Engineer: The target is a bacterial DUF2218 domain-containing protein, with this sequence: MTTVRADVRTDTPARWAKQLASHLGRKLTQEETPSGPQVVMDGEHGSARCLMDTTRPDVLRLEVEGSSPEVAERLTHVVGSHLERFGQKAGLVVEWHTP

The starting binder is a nanobody, numbered sequentially along its chain: QVQLQESGGGLVQPGGSLRLSCAASGFTFSDNSMYWVRQAPEKGLEWVSTIYARSGSIYYKDSVKGRFTVSRDNAKNTLYLQMNSLKPEDAAQYYCATIVFEGDDWDEYRGQGTQVTVSS

Modelled complex:
């Protein structure tokens, strides 16, 4: 089990989480949780999920958990690249680390 | 048509160096984050390094920090991986990869890879 996290500073975490989950949900399974939306990437060699935690008003917390380092890394790249694309004018920065 | 072509692999002794290249075409290279992954025999794919297009942030797997350097040349549409102080554990097929956006759609792309062999 591999876990990585990014805390993205923003005044509008719920807006970014909704946009991110909606866009990723075109190819990934989208779910709702009490803390915010999440997406699931399934494959033959494992799965990963990314929770988009909006419980704090000034940060979007991205939490990726995967059954292997490979699938977890794939999902971090997919999520991070999408958010940087959406948030380029807002200056969103996605920095991943092990919590 | 998106194409990624890796080169620069080879046989090297422990402690040696190699420089990998990834030639890219079919998308706007300067707008896309790029990453390196590797696969050793009987192992899964392992992430090595990411360089983000917009922020310019660079990230490395802990075991390669200080030994590997990722860089890009947007004028030549080329991604590089400088590998120094190579260890037997670094032997693998190395791939460059990216995510390309087309409107609301996106796809992952990965090259065919280049082999790095480290042996004494």
């Amino acid at each position: 089990m591999t876990t990585v996290r990014a805390d993205v500073r923003t005044d509008t975490p719920a807006r970014w989480a909704k946009q991110l989950a909606s866009h990723l949900g075109r190819k990934l399974t989208q779910e709702e949780t009490p803390s915010g939306p999440q997406v699931v990437m399934d494959g033959e060699h494992g799965s990963a999920r990314c929770l988009m935690d909006t419980t704090r008003p000034d940060v979007l917390r991205l939490e990726v958990e995967g059954s292997s380092p490979e699938v977890a890394e794939r999902l971090t790249h997919v999520v991070g690249s999408h958010l940087e694309r959406f948030g380029q004018k807002a200056g969103l920065v996605v920095e991943w680390h092990t919590p | 048509q998106v194409q990624l072509q890796e080169s620069g692999g080879g046989l090297v002794q422990p402690g040696g160096s190699l420089r990998l290249s990834c030639a890219a075409s079919g998308f706007t290279f300067s707008d896309n984050s790029m990453y390196w992954v590797r696969q050793a025999p009987e192992k899964g794919l392992e992430w090595v390094s990411t360089i983000y297009a917009r922020s310019g942030s660079i990230y490395y797997k802990d075991s390669v920090k200080g030994r590997f350097t990722v860089s890009r040349d947007n004028a030549k549409n080329t991604l590089y991986l400088q590998m120094n102080s190579l260890k037997p554990e670094d032997a693998a097929q190395y791939y460059c990869a990216t995510i390309v956006f087309e409107g609301d759609d996106w796809d992952e792309y990965r090259g065919q890879g280049t082999q790095v062999t480290v042996s004494s």

Analyst: Every structure and outcome here is a computed view of the interface, not a laboratory measurement.

Engineer: The binder's Phe29, Ala53 and Val100 make no consistent contact with the target. What happens to binding with Phe29 to Ile, Ala53 to Gly and Val100 to Asp?

Analyst: It probably deteriorates sharply, and no reliable bound arrangement emerges. Contacts don't explain this, though these residues may help shape the binder's loops. The starting design remains the parent sequence.

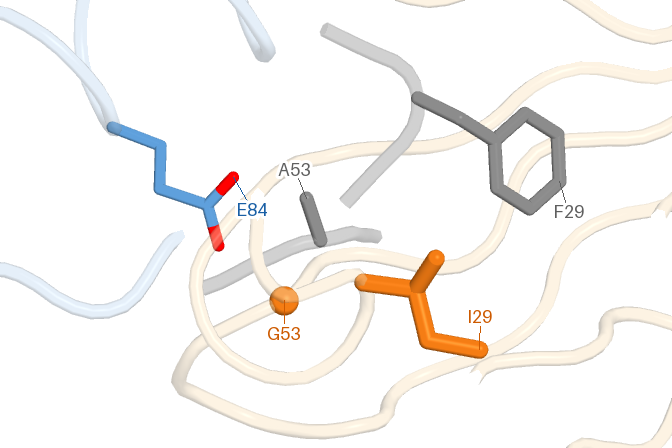
Ala53 to Gly and Phe29 to Ile are shown with target Glu84, with old side chains gray, new ones orange and target residues blue. The close-ups each come from a single predicted structure, whose polar contacts are dashed; the text follows the consensus of the predictions, so the two can differ.

Engineer: Binder Glu108 forms a salt bridge with target Arg74 and rests against Val78. Does Glu108 to Asn, with Phe29 to Ile and Val100 to Gln, favour or disfavour binding?

Analyst: It strongly disfavours predicted binding, leaving the binder's placement uncertain. Losing the charge pair may contribute, but the three changes can't be separated. None is kept.

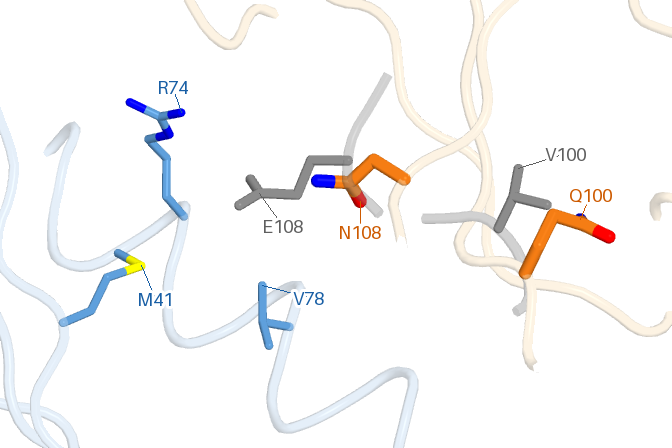
Glu108 to Asn and Val100 to Gln are shown with target Met41, Arg74 and Val78.

Engineer: Tyr35, in the binder's CDR1, lies against target His77. Does Tyr35 to Thr make this a weaker binder?

Analyst: Not weaker; it is predicted to be stronger, in fact. Threonine hydrogen-bonds to His77, while binder Tyr52 gains contact with that histidine and binder Tyr59 with target Trp96. A smaller polar side chain may let its neighbours settle against the target. This becomes the parent sequence.

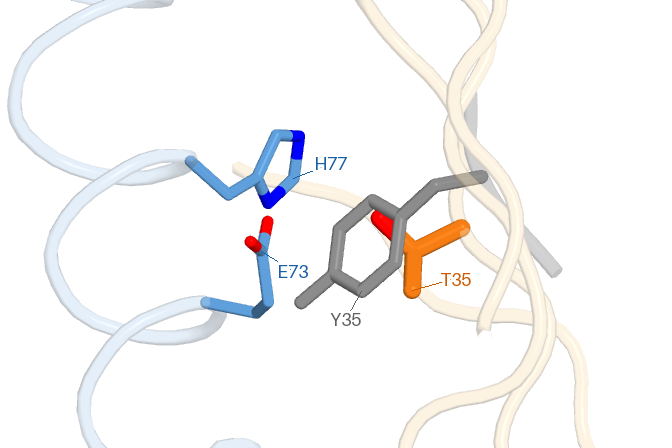
Tyr35 to Thr is shown with target Glu73 and His77.

Engineer: Binder Tyr52 touches target His77, Gly80, Glu84 and Trp96, and hydrogen-bonds to Trp96 and the Thr76 backbone. Binder Phe101 covers target Ser81, His82 and Arg85. Do Tyr52 to Leu and Phe101 to Arg weaken or strengthen the grip?

Analyst: They greatly weaken the predicted grip, giving no convincing complex. Two rings that lie on the target helix disappear, and the new arginine might repel Arg85. The parent sequence stays.

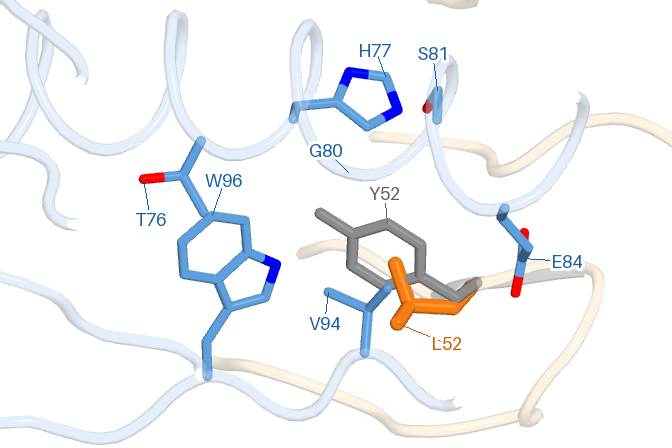
Tyr52 to Leu is overlaid on the parent's pose, with target residues including Thr76, His77, Glu84 and Trp96.

Engineer: What happens with Phe101 to Gln, at that same helix contact, plus Glu108 to Phe, at the salt bridge to target Arg74?

Analyst: Binding probably deteriorates, so both are dropped. Gln101 still meets target His82 and Arg85 but not Ser81, and Phe108 lies against target Arg74 and Val78. Those contacts seem a poor exchange for the original ring and charge pair.

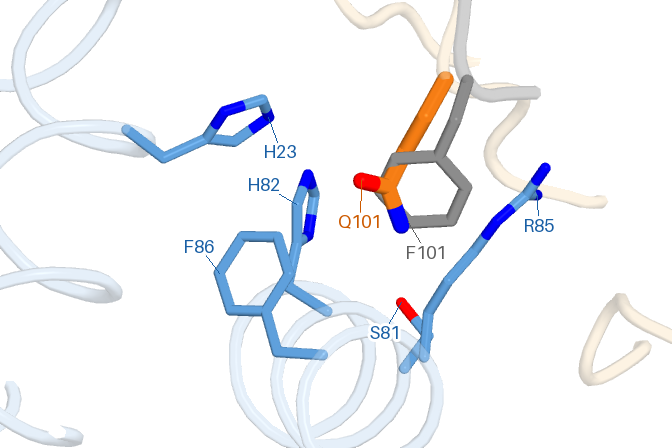
Phe101 to Gln is shown with target residues including Ser81, His82 and Arg85.

Engineer: Binder Ser33 touches target His77, and binder Ile99 touches His77 and Val78. Do Ser33 to Phe and Ile99 to Leu, with Phe101 to Asp, favour binding?

Analyst: They heavily disfavour it in the prediction. Phe33 reaches target His77 and Ser81, and Leu99 meets Val78 and His82. Asp101 hydrogen-bonds to target His23 and His82 and pairs with Arg85, while binder Trp106 loses its hydrogen bond to His82. The new bonds may not repay the cost of stripping water from aspartate, though either other change could be responsible. None carries forward.

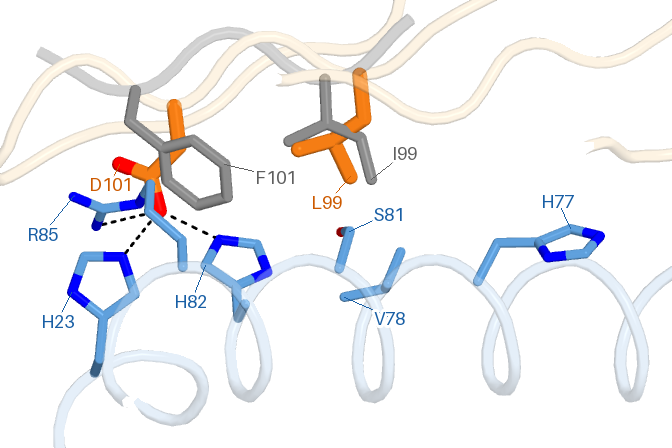
Phe101 to Asp and Ile99 to Leu are shown with target residues including His23, Val78, His82 and Arg85.

Engineer: Binder Asp107 makes a salt bridge with target Lys27. Does Asp107 to Glu give a weaker binder?

Analyst: Not weaker, just about equivalent as modelled. Glutamate keeps the bridge, suggesting that either length of acid can reach the flexible lysine. The parent sequence is unchanged.

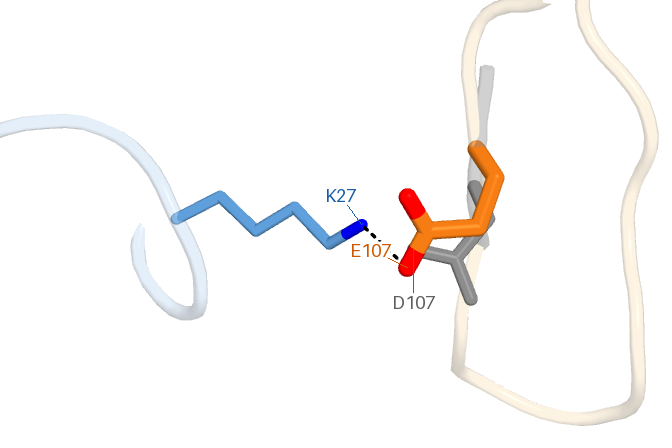
Asp107 to Glu is shown with target Lys27.

Engineer: Binder Tyr59 rests on target Trp96 and hydrogen-bonds to its backbone. Does Tyr59 to Phe, with Glu108 to Gln opposite target Arg74, weaken or strengthen the grip?

Analyst: It is predicted to weaken it greatly. Phe59 touches target Glu95 instead, and Gln108 meets Arg74 and Val78 without a salt bridge. Both changes roughly preserve shape, so the missing hydroxyl, the missing charge or both likely matter. Neither is retained.

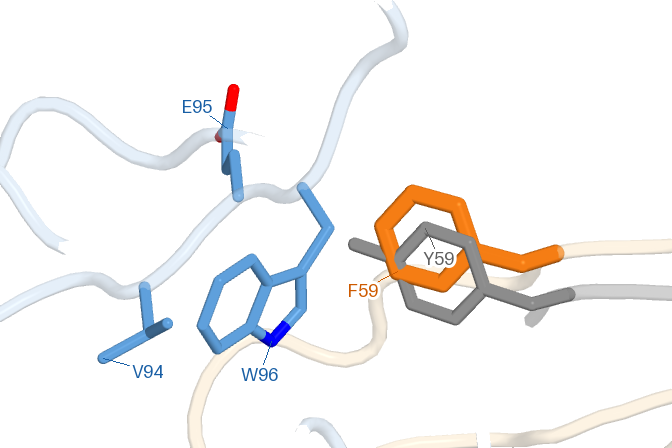
Tyr59 to Phe is shown with target Val94, Glu95 and Trp96.

Engineer: What happens with Tyr52 to Leu alone, replacing the ring that spans the target's helix and Trp96?

Analyst: Binding probably deteriorates severely. Leu52 touches only target Glu84, and both of the tyrosine's hydrogen bonds vanish. Hydrophobic bulk apparently can't replace a long, flat ring with a polar tip, so tyrosine stays.

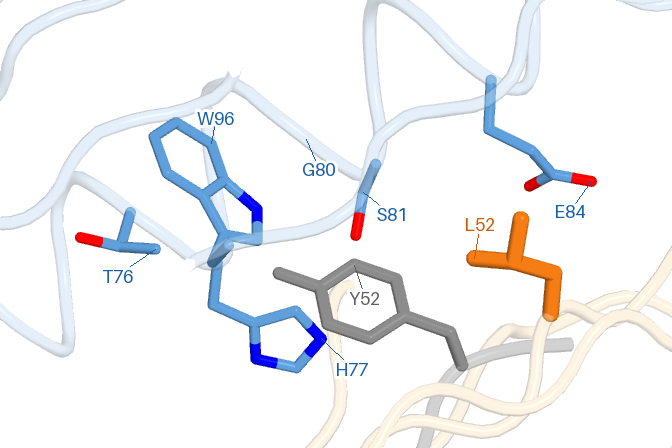
Tyr52 to Leu is shown with target residues including Thr76, Gly80, Glu84 and Trp96.

Engineer: Binder Ser55 hydrogen-bonds through its backbone to target Glu84, while Tyr59 and Asp107 hold the target's Trp96 and Lys27. Do Ser55 to Leu, Tyr59 to Pro and Asp107 to Leu favour or disfavour binding?

Analyst: They disfavour computed binding. Leu55 lies against target Glu84 and Gly91, Pro59 meets Glu95, and Leu107 has no lasting partner. Binder Tyr52 also trades contact with target His77 and Gly80 for Val94. The new packing probably fails to offset the lost polar bonds, and the parent sequence stands.

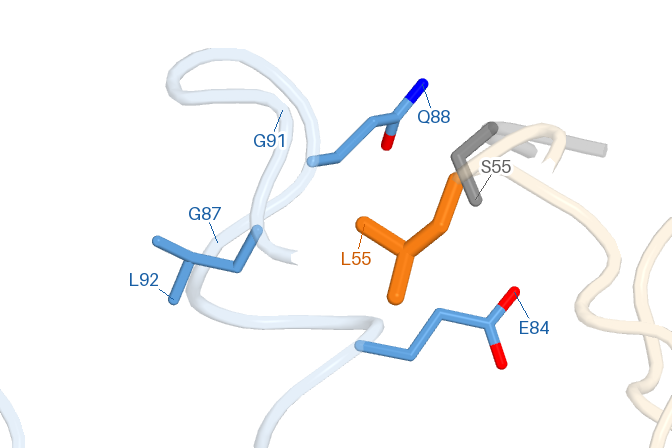
Ser55 to Leu is shown with target residues including Glu84 and Gly91, with the old binder overlaid on the new pose.

Engineer: Binder Met34 grazes target His77. Binder Asp104 touches target His23 and bonds through its backbone to Arg26, and Asp107 pairs with target Lys27. Do Met34 to Tyr, Asp104 to Arg and Asp107 to Glu make a weaker binder?

Analyst: No, a stronger one by prediction, and this becomes the parent sequence. Tyr34 still only brushes His77. Arg104 keeps the old contacts and lies along Arg26 despite their like charges, while Glu107 both bridges to and rests against Lys27. Binder Leu45 and Trp106 gain contact with target Glu70 and Leu28, respectively, though Trp106 loses its His82 hydrogen bond. Longer side chains may add useful packing, but this design alone can't assign credit.

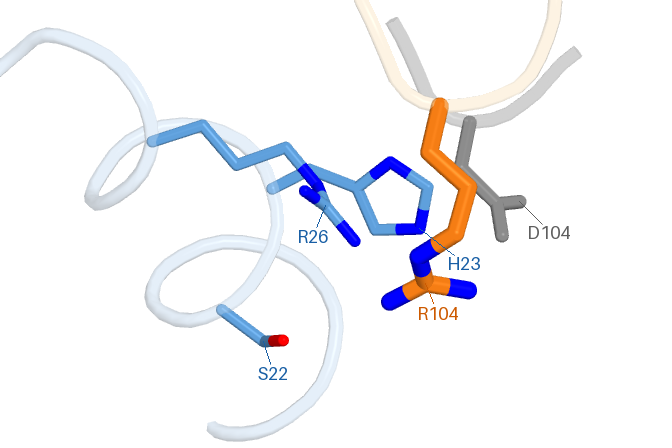
Asp104 to Arg is shown with target Ser22, His23 and Arg26.

Engineer: Binder Trp106 sits among target Lys27, Leu28, Val78 and His82 and hydrogen-bonds to the His23 backbone. What happens with Trp106 to Tyr?

Analyst: Binding probably deteriorates. Tyr106 bonds through its backbone to Lys27 and retains most of the packing, but loses Leu28 and the His23 bond. The larger indole seems to fit better between the two target helices, and it stays.

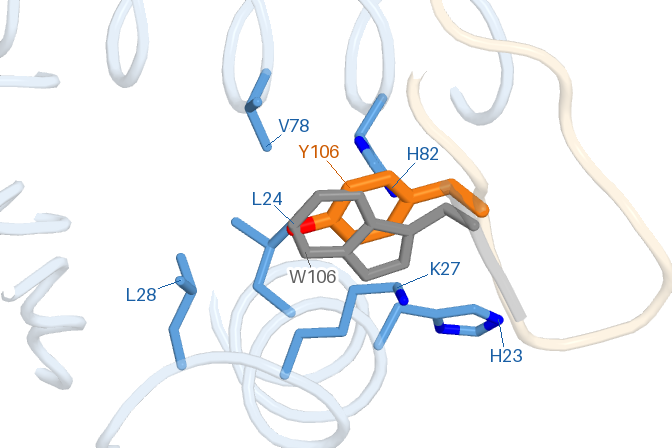
Trp106 to Tyr is shown with target residues including His23, Lys27, Leu28 and His82.

Engineer: Binder Tyr34 hardly reaches target His77. Does the reversal, Tyr34 to Met, favour or disfavour binding?

Analyst: It disfavours predicted binding, so Tyr34 is kept. Methionine's contact is just as marginal, leaving no direct explanation. Elsewhere, binder Ser33 and Thr50 lose contacts with His77, and Leu45 with target Glu70, while binder Trp47 and Thr50 gain hydrogen bonds to target Glu73. Tyrosine may act indirectly, by positioning its neighbours.

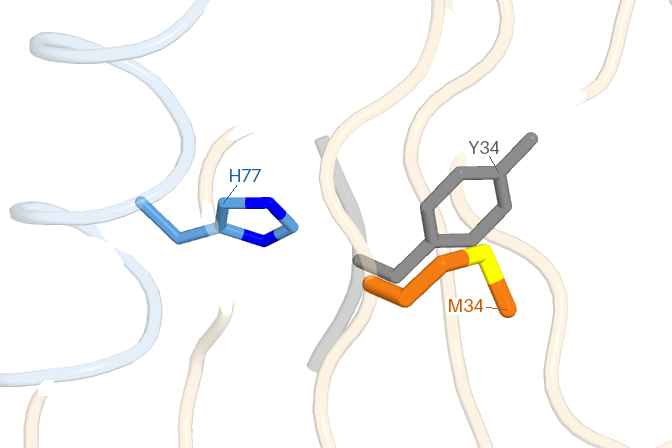
Tyr34 to Met is shown with target His77.

Engineer: Binder Tyr52 still spans the target's helix and Trp96, and Ile99 covers target His77 and Val78. Do Tyr52 to Asn and Ile99 to Asn make a weaker binder?

Analyst: Yes, a much weaker one is predicted, with no dependable placement on the target. Asparagine is probably too short to replace the tyrosine and may be too polar beside Val78. Both are discarded.

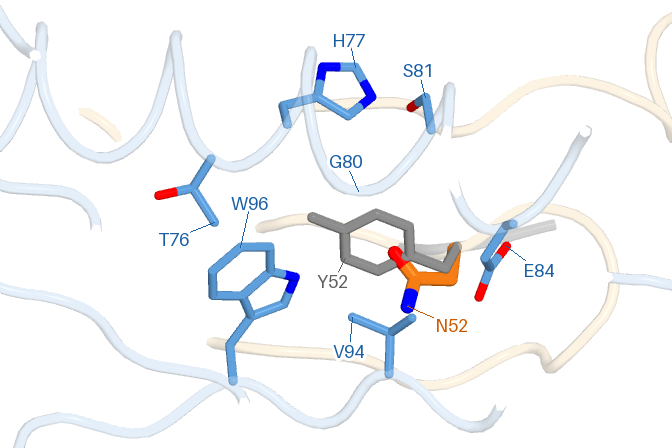
Tyr52 to Asn is overlaid on the parent's pose, with target residues including Thr76, His77, Glu84 and Trp96.

Engineer: Binder Arg54 lies against target Glu84 and Gln88, its backbone bonding to Glu84. Binder Gly103 skims target Arg85, and Trp106 sits between the helices. Do Arg54 to Asn, Gly103 to Trp and Trp106 to Tyr weaken or strengthen the grip?

Analyst: They sharply weaken the modelled grip, and no clear complex emerges. Tyr106 is already unfavourable alone, and replacing flexible glycine with tryptophan may further distort CDR3. The parent sequence stays.

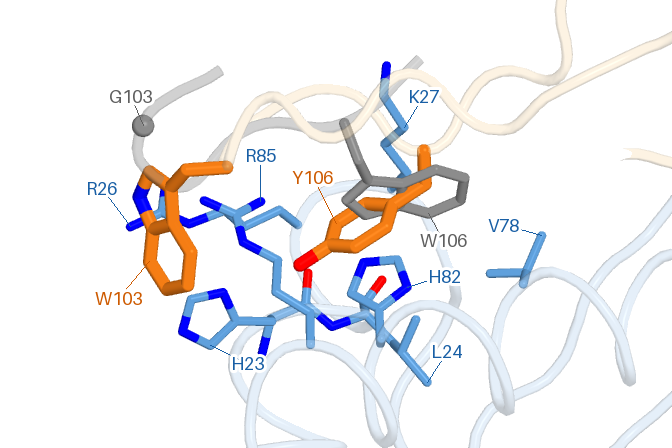
Trp106 to Tyr and Gly103 to Trp are overlaid on the parent's pose, with target residues including Lys27, His82 and Arg85.

Engineer: Binder Arg54 has those same contacts, and Arg104 lies on target His23 and Arg26. What happens with Arg54 to His and Arg104 to Thr?

Analyst: Binding probably stays level. His54 preserves the arginine's contacts, and Thr104 keeps His23 and its backbone bond to Arg26. Both positions hydrogen-bond through the main chain, which may explain this tolerance. The parent sequence is unchanged.

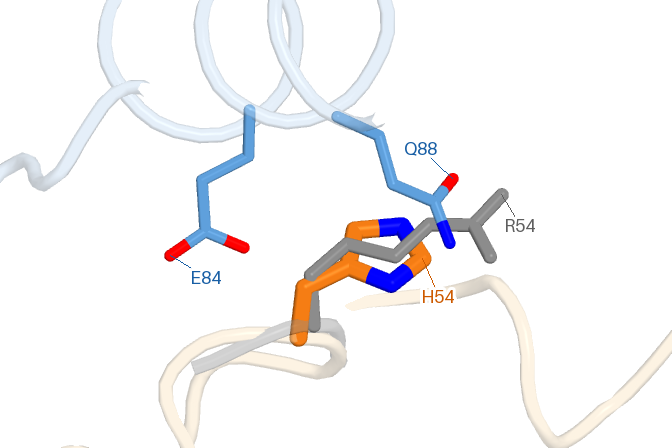
Arg54 to His is shown with target Glu84 and Gln88.

Engineer: With binder Arg54 against target Glu84 and Gln88, and binder Val100 lacking a regular partner, do Arg54 to Gln and Val100 to Ile favour or disfavour binding?

Analyst: They favour predicted binding, and both are kept. Gln54 retains the old contacts, Ile100 still makes no stable one, and binder Ser33 and the Ala53 backbone gain hydrogen bonds to Glu84. The loops may settle better around that acid, though either change could be the cause.

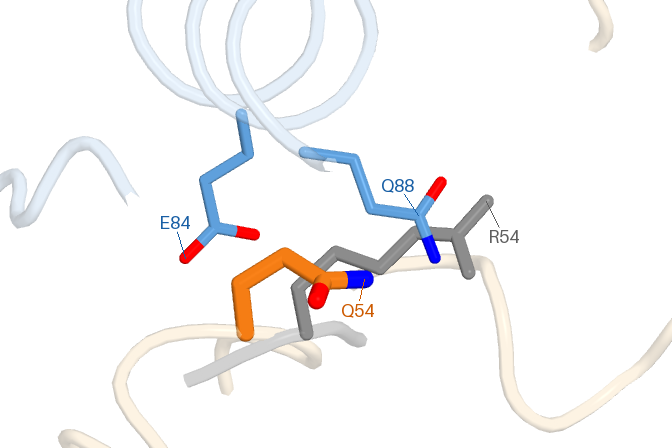
Arg54 to Gln is shown with target Glu84 and Gln88.

Engineer: Which design is best overall?

Analyst: That one, which is predicted to bind far better than the start, with a confidently modelled interface. It carries Met34 to Tyr, Tyr35 to Thr, Arg54 to Gln, Val100 to Ile, Asp104 to Arg and Asp107 to Glu: QVQLQESGGGLVQPGGSLRLSCAASGFTFSDNSYTWVRQAPEKGLEWVSTIYAQSGSIYYKDSVKGRFTVSRDNAKNTLYLQMNSLKPEDAAQYYCATIIFEGRDWEEYRGQGTQVTVSS

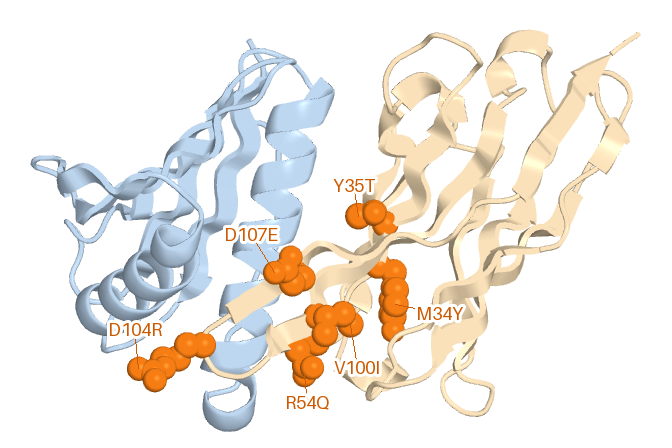
The final complex is shown with the target pale blue, the binder pale orange and side chains that differ from the start as orange spheres.

Engineer: What does this target want from a binder?

Analyst: The predictions favour two aromatic anchors on the binder: Tyr52, linking the target's His77 helix to Trp96, and Trp106, between target Lys27 and His82. They also favour a small, polar Thr35 facing His77, with Tyr34 beside it. Single changes support each of these.

Combined changes suggest, less firmly, keeping the binder's hydrophobic Ile99 and Phe101 on the helix, Tyr59 at the target's Trp96 backbone, Glu108 opposite target Arg74, and hydrogen-bond donors around target Glu84. Either acid at binder position 107 suits target Lys27, and positions 54 and 104 allow some variety.

The predictions argue against shrinking the anchors, swapping helix-facing hydrophobic residues for polar ones, removing the salt-bridging acids, or assuming that a loop residue is free to change because it doesn't touch the target.